A lone tryptophan sits in the helix that borders the binding site of this target, a HypC/HybG/HupF family hydrogenase formation chaperone from the TACK group. Leucines and glutamates surround it, and neighboring strands and loops complete the site. The structures and effects described here come from computational prediction, not measurement, and real binding may differ.

Target sequence: MCLAVPAKVVEIVGDSAKVDFGSGVLREVNIALLEKVEKGNYVLVHAGYAIQLLDEKEAEETLRLWRELLEEAEIVGVEKDED

Starting minibinder, 80 residues: NLTAEKKRLLIESAEELLSEFFKLVTGKPDDEVPDEFEDIFDDFLDDIDDDDDFDSVAKRLTDMNTKIIKKIIEFLRRRR

Here is the predicted structure of the unmutated complex.
Amino acid sequence: MCLAVPAKVVEIVGDSAKVDFGSGVLREVNIALLEKVEKGNYVLVHAGYAIQLLDEKEAEETLRLWRELLEEAEIVGVEKDED
Amino acid sequence: NLTAEKKRLLIESAEELLSEFFKLVTGKPDDEVPDEFEDIFDDFLDDIDDDDDFDSVAKRLTDMNTKIIKKIIEFLRRRR
Repeated sequence: MCLAVPAKVVEIVGDSAKVDFGSGVLREVNIALLEKVEKGNYVLVHAGYAIQLLDEKEAEETLRLWRELLEEAEIVGVEKDED
Repeated sequence: NLTAEKKRLLIESAEELLSEFFKLVTGKPDDEVPDEFEDIFDDFLDDIDDDDDFDSVAKRLTDMNTKIIKKIIEFLRRRR
């Protein structure tokens, strides 16, 4: 099952792209699965691969949900101490 | 076309990603993924058509990811 992380493409180099997950940390991902990837696009990233291009609406919705999940996951970090 | 192998890779990786992501987010072993998440994956498989192109399959995967994320958020909130 694929829960992929949305990221913004900041640079494309051949079959790879540097992407930003919104934290300023750039990661290099493989874009060979996608036909058209351009700087400024949003992609879902899994296991070092960009697996889906998101349009602007999809990116906004996915980023909102992802942010909400990450906020809950920070609370789960506290929950690890309680479990 | 060349997208058939890409579709298979996308589908085959989906189940592993759910387990790894759930484990990363909750700190629980991957064998504790609730059956309802596997049901969502099965619904995803039922929704895709063998004739669908890669972009269509990937969009359905994105929709499934949205369902899974919402379920995990609910799970985390109910445990809080």

The binder meets the target mainly through helices 1 and 3. Helix 1 covers target L33, I51, H46 and L3 and reaches the tryptophan, W66, while helix 3 runs along the target helix. Each variant is made from the best design so far, called the parent sequence. Residues belong to the binder unless identified as the target's.

## Variant 1: K28F and P34R

K28F with P34R is predicted to preserve the affinity of the parent sequence. Neither loop position 28 nor position 34 in helix 2 has a steady target contact before or after, which may be why moving a charge and adding a ring matter so little here. Neither edit is kept.

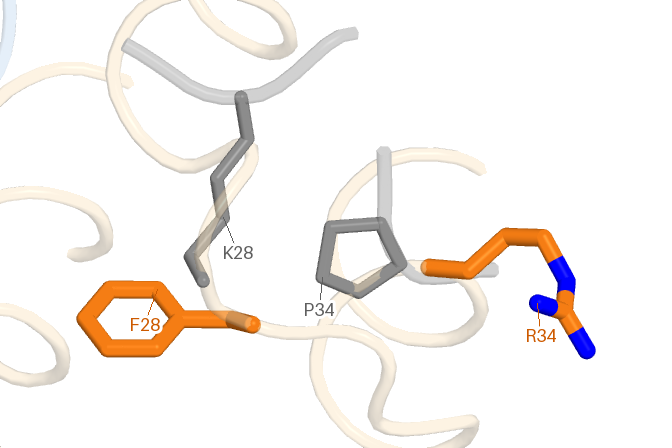
K28F and P34R, with the old binder laid onto the new pose, old side chains gray and new ones orange; target residues, blue in close-ups, are too distant to appear. Throughout, dashed lines are the polar contacts of just the one model drawn; the description keeps to bonds found in a majority of the models.

## Variant 2: L17M and F41E

With L17M and F41E applied, binding is expected to be roughly maintained. L17 in helix 1 rests against target L3, A4 and H46, whereas the flexible methionine keeps only A4. L76 also loses target V76, and position 41 in helix 2 stays off the interface. The contacts do not explain why these losses are tolerated. The parent sequence stands.

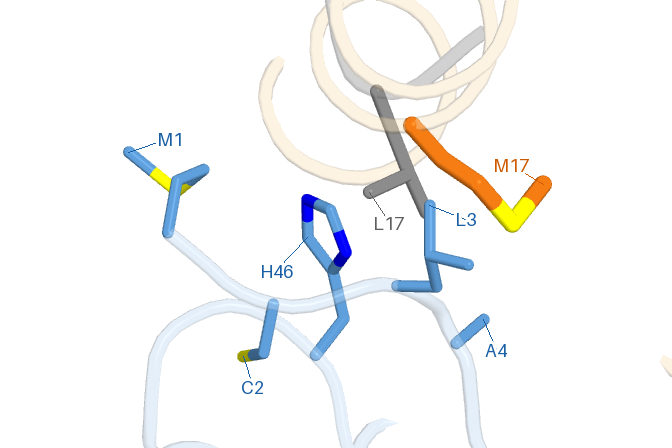
L17M beside target M1, C2, L3, A4 and H46.

## Variant 3: L10E, L17I, F41W and I69K

If L10E, L17I, F41W and I69K go ahead, the parent sequence is predicted to be the better binder. The variant cannot be placed reliably, so its contacts are unknown. In the parent, L10 covers target I51 and I69 lies against target L65 and L69. Putting charges on these nonpolar patches is a plausible cost. All four edits are dropped.

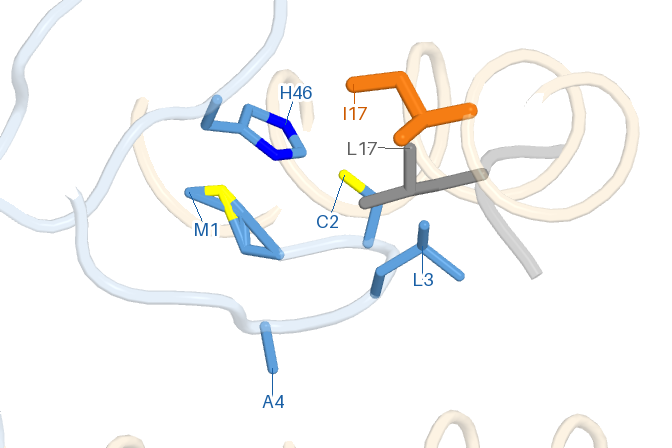
L17I with target M1, C2, L3, A4 and H46.

## Variant 4: L9F, F37L and T66K

The predicted affinity of the L9F, F37L and T66K variant rises above that of the parent sequence. In helix 1, F9 keeps the leucine's contact with target L33 and extends to target I51, suggesting that a ring covers this hydrophobic patch more fully. K66 in helix 3 lies against target L65, as threonine does, and position 37 makes no lasting contact. No edit is isolated, and all three carry forward.

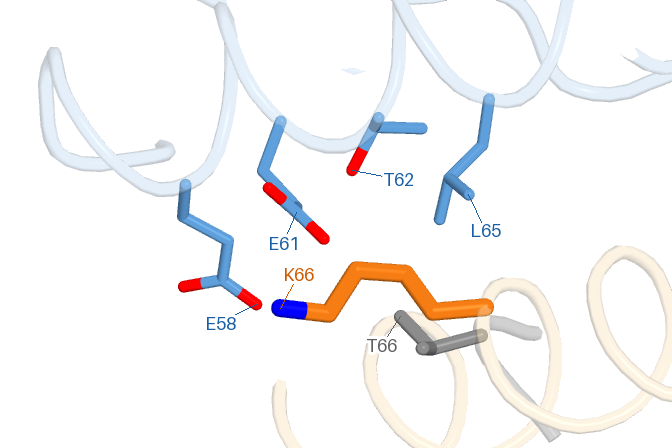
T66K among target E58, E61, T62 and L65.

## Variant 5: L17I, L24M, A58G and R60K

Together, L17I, L24M, A58G and R60K are predicted to enhance affinity over the parent sequence. Position 17 trades target L3 for A4 and H46, M24 grazes target L3, and position 60 remains out of contact. A58 skims target I51 and Q52, while G58 skims only Q52.

Elsewhere on helix 3, D55 gains a hydrogen bond to target Q52, N65 gains one to the backbone of target A4, and L61 meets target I51. Removing the methyl at 58 may let the helix settle closer, though the other edits could contribute. All four are kept.

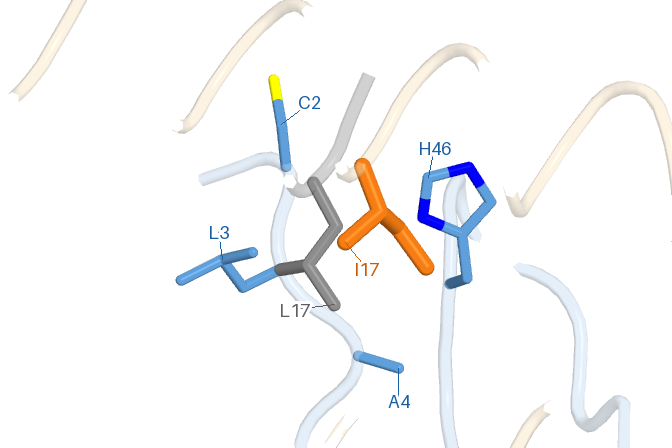
L17I next to target C2, L3, A4 and H46.

## Variant 6: K28F and I72V

With K28F and I72V applied, modelled binding is enhanced. The loop lysine has no steady partner, but F28 reaches target V76 and V78, a nonpolar patch at the end of the target helix. The smaller V72 retains target L69. K28F makes no such contact in variant 1, so any benefit from the ring probably depends on the surrounding sequence. Both edits join the parent sequence.

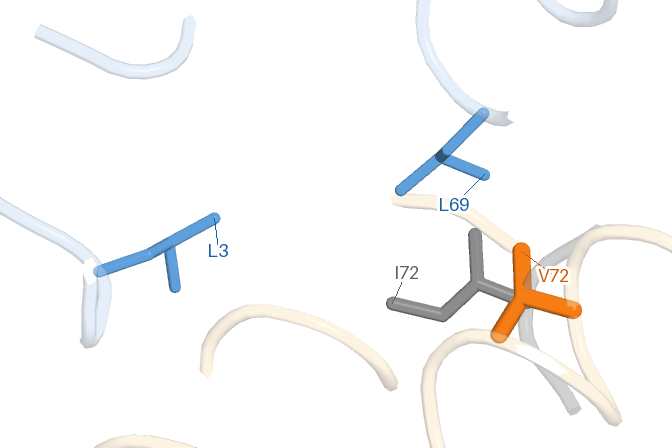
I72V with target L3 and L69.

## Variant 7: K6V, L10M, E20I and F21V

If K6V, L10M, E20I and F21V go ahead, the parent sequence is expected to be by far the better binder. F21 in helix 1 fits against target L3, W66 and L69, whereas valine only brushes the last two. V6 likewise scarcely reaches target L33, which K6 covers. M10 keeps target I51, and I20 keeps target L3. Shorter side chains at 6 and 21 likely leave hydrophobic surface poorly covered. The edits are discarded.

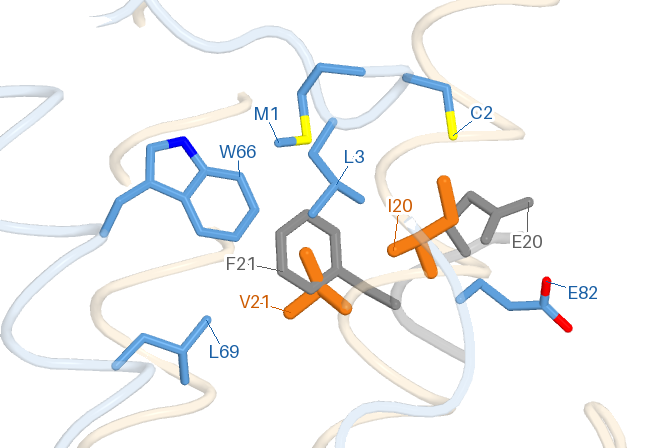
E20I and F21V with target residues including L3, W66 and L69.

## Variant 8: F9L, F21L and K70R

The computed affinity of the F9L, F21L and K70R variant sinks below that of the parent sequence. L9 holds target L33 but gives up Y49 and I51, and L21 holds target W66 but gives up L3 and L69. R70 stays on target L65 and adds a salt bridge to target E61, which apparently cannot make up for the two missing rings. The parent sequence is unchanged.

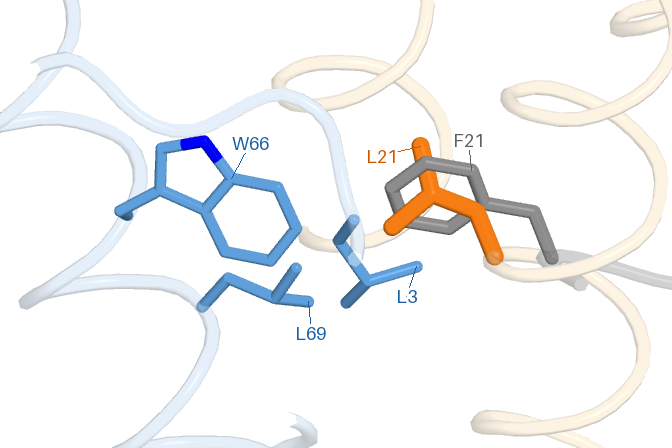
F21L facing target L3, W66 and L69.

## Variant 9: S13H, F54L and V72F

Compared with the parent sequence, S13H, F54L and V72F are predicted to reduce affinity. Where S13 simply touches target H46, histidine hydrogen-bonds to it and spreads onto target Y49 and I51. Meanwhile F9 loses target I51 and E16 loses its hydrogen bond to target H46, so H13 may be displacing its neighbors.

L54 only grazes target L33, where phenylalanine covers both L33 and L34. F72 stays on target L69, but F21 loses target W66. Any of the edits could be responsible, and none is kept.

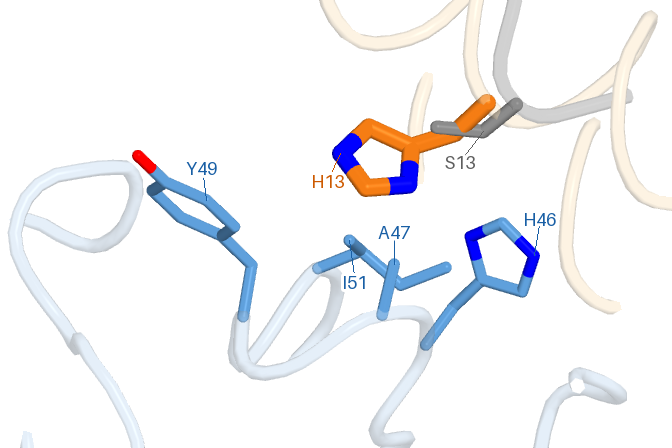
S13H beside target H46, A47, Y49 and I51.

## Variant 10: I17L, D55H, T62N and I73V

With I17L, D55H, T62N and I73V applied, predicted binding is sharply reduced. Position 17 shifts from target A4 to A47, and the hydrogen bond from position 55 to target Q52 becomes a backbone one. N62 replaces threonine's light contacts with packing against target L44 and a hydrogen bond to target E58. V73 still meets target E68 and L69, with less bulk. F9 loses target I51 and E16 loses target H46, hinting that helix 1 shifts, but the contacts do not fully explain so large a drop. The edits are set aside.

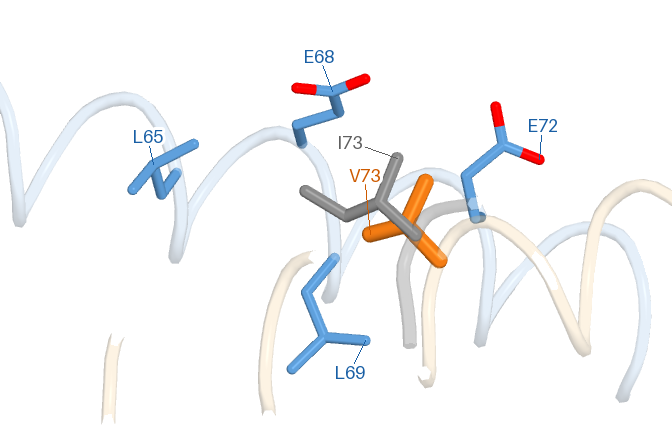
I73V among target L65, E68, L69 and E72.

## Variant 11: S13R, K70M and I73G

If S13R, K70M and I73G go ahead, the parent sequence is predicted to bind much more strongly than the variant, for which no dependable binding arrangement emerges. In the parent, S13 touches target H46, K70 touches target L65, and I73 spans target E68 and L69. Glycine removes that last side chain and may loosen helix 3, while arginine may crowd position 13. Nothing carries forward.

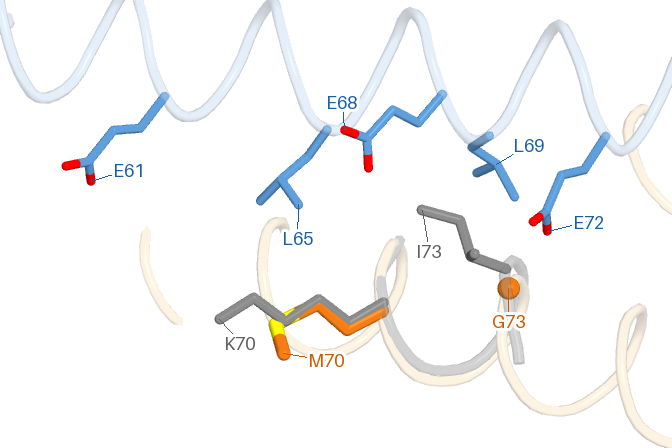
I73G and K70M with target E61, L65, E68, L69 and E72.

## Variant 12: D55W and L76F

The D55W and L76F variant's affinity is expected to stay about level with the parent sequence. W55 lies against target Q52 and L53, with a backbone hydrogen bond to Q52 replacing the aspartate's. At the other end of helix 3, F76 adds target V78 to the leucine's partners, target E72, A73 and V76. The extra contact brings no clear advantage, and the parent sequence stays.

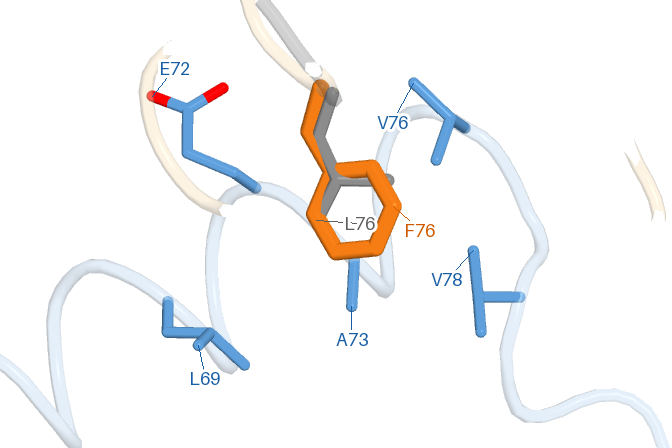
L76F with target L69, E72, A73, V76 and V78.

## Variant 13: N65V and L76F

N65V with L76F is predicted to enhance affinity relative to the parent sequence. In helix 3, V65 exchanges a hydrogen bond to the backbone of target A4 for nonpolar contact with that residue. F76 again adds target V78 and now also reaches target L69, while I17 gains target L3 and H46.

Valine may avoid the cost of burying a polar amide. The contrast with variant 12 points toward N65V, although D55W could mask a benefit of L76F there. Both edits are kept.

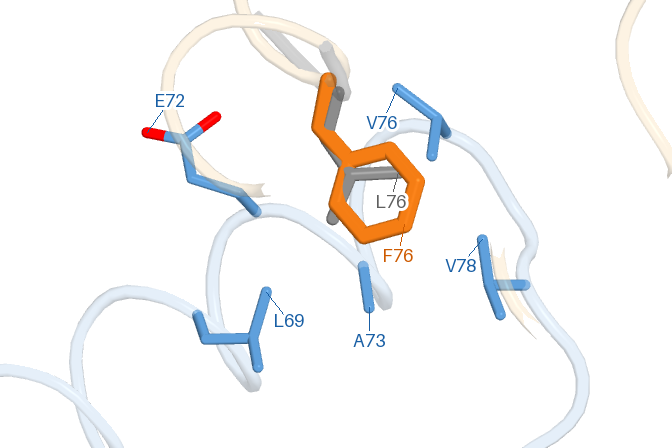
L76F alongside target L69, E72, A73, V76 and V78.

## Variant 14: K59R and I69L

With K59R and I69L applied, modelled binding is about the same. Position 59 keeps its backbone hydrogen bond to target Q52, which should depend little on the side chain. L69 retains the isoleucine's contacts with target L65 and W66 but loses target L69. This part of helix 3 seems to tolerate a similarly sized hydrophobic residue. Neither edit is adopted.

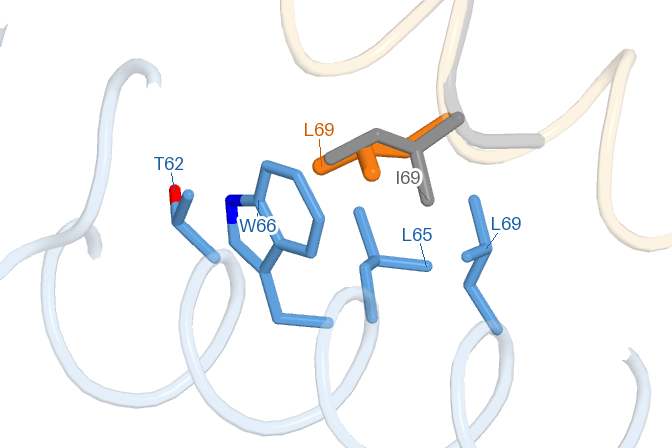
I69L facing target T62, L65, W66 and L69.

## Variant 15: S13D, G58Q, K70I and R77A

If S13D, G58Q, K70I and R77A go ahead, the parent sequence is expected to be the far stronger binder. I70 keeps target L65 but forfeits the salt bridge to target E61, and A77 loses those to target E68 and E72. D13 hydrogen-bonds to target H46 as E16 ceases to, and Q58 bonds to the backbone of target I51 as F9 leaves that residue. Removing two positive charges opposite an acidic helix is a likely cost, perhaps compounded by crowding at 13 and 58. The edits are dropped.

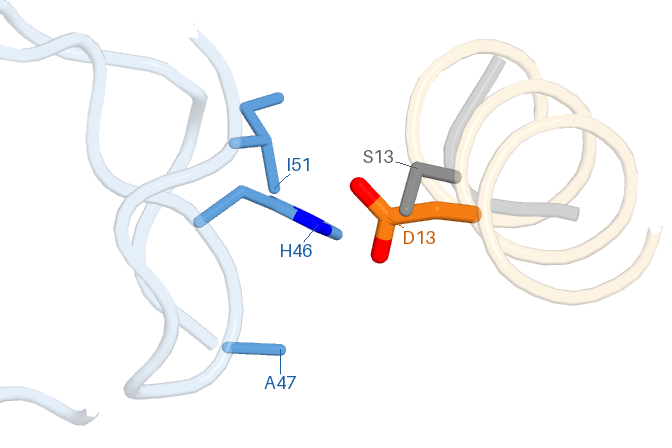
S13D near target H46, A47 and I51.

## Variant 16: F9W, F21L, F54M and V65A

The predicted affinity of the F9W, F21L, F54M and V65A variant falls far below that of the parent sequence. W9 adds target H46 and A47 to the patch that phenylalanine covers. However, L21 again loses target L3 and L69, M54 loses target L34, and A65 no longer reaches target A4. Thinner packing at three hydrophobic sites probably outweighs anything the larger ring offers. The parent sequence is retained.

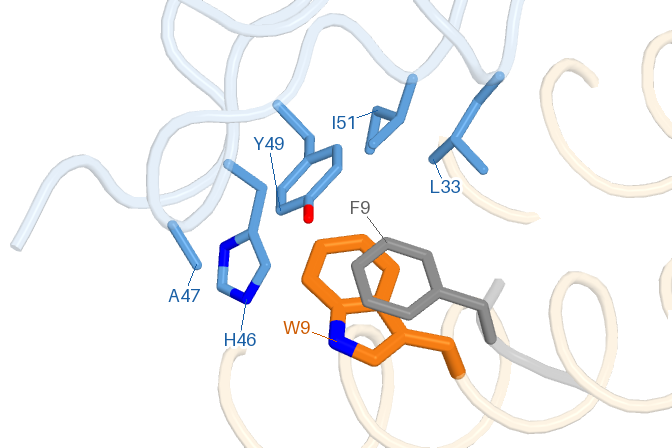
F9W with target L33, H46, A47, Y49 and I51.

## Variant 17: K6P and L10G

K6P with L10G is predicted to reduce affinity greatly compared with the parent sequence. Position 6 loses target L33 and position 10 loses target I51. F9 also parts from target Y49, and F54 from target L34. Proline and glycine both tend to destabilize helices, so the start of helix 1 may fray as well. Neither edit is kept.

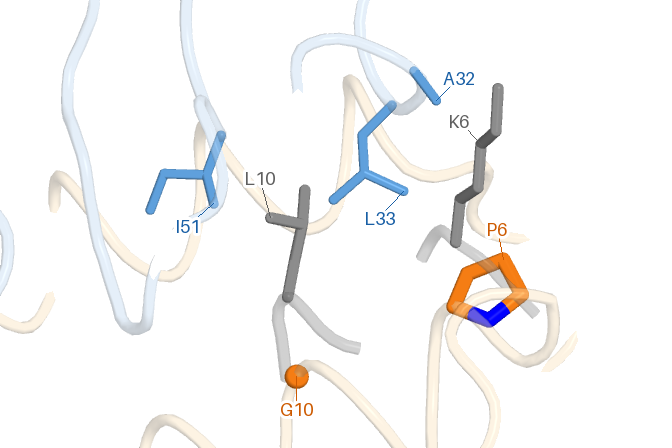
K6P and L10G opposite target A32, L33 and I51.

## What the target asks of a binder

The best design overall is variant 13, which has a confidently modelled interface and is predicted to bind far better than the start. It carries L9F, L17I, L24M, K28F, F37L, A58G, R60K, N65V, T66K, I72V and L76F.

Final sequence: NLTAEKKRFLIESAEEILSEFFKMVTGFPDDEVPDELEDIFDDFLDDIDDDDDFDSVGKKLTDMVKKIIKKVIEFFRRRR

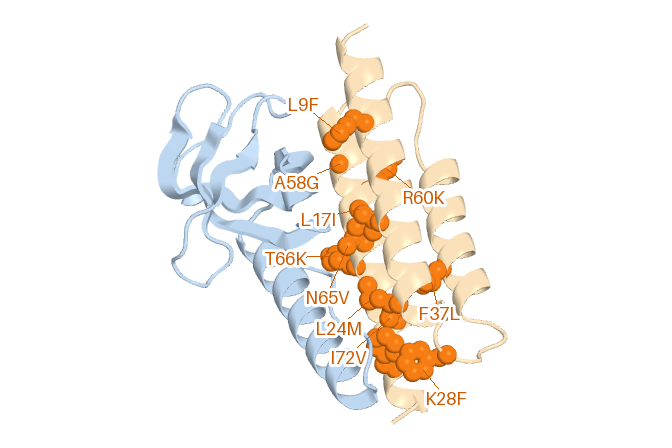
The final complex, with the target pale blue, the binder pale orange and side chains that differ from the start as orange spheres.

Because the edits come in groups, preferences at single positions are inferences. The predictions favor broad hydrophobic coverage: F9, L10 and F54 over the patch formed by target L33, L34, Y49 and I51, F21 against target L3, W66 and L69, and F28 and F76 near target V78. Between these, they favor aliphatic side chains, with I17 and V65 on target A4 and I69, V72 and I73 along the target helix. Position 69 also accepts leucine.

Along the acidic edge, the predictions favor long, positive side chains: K66 and K70 toward target E58 and E61, and R77 and R80 toward target E68 and E72. Beside target H46, they favor a small serine at 13, with E16 supplying the hydrogen bond.

They disfavor variants that shrink F21, F54 or I73, enlarge S13, put charge at 10 or 69, strip the salt bridges at 70 and 77, or bring proline and glycine into helix 1. A new contact is no assurance of better predicted binding, especially when existing packing is lost with it.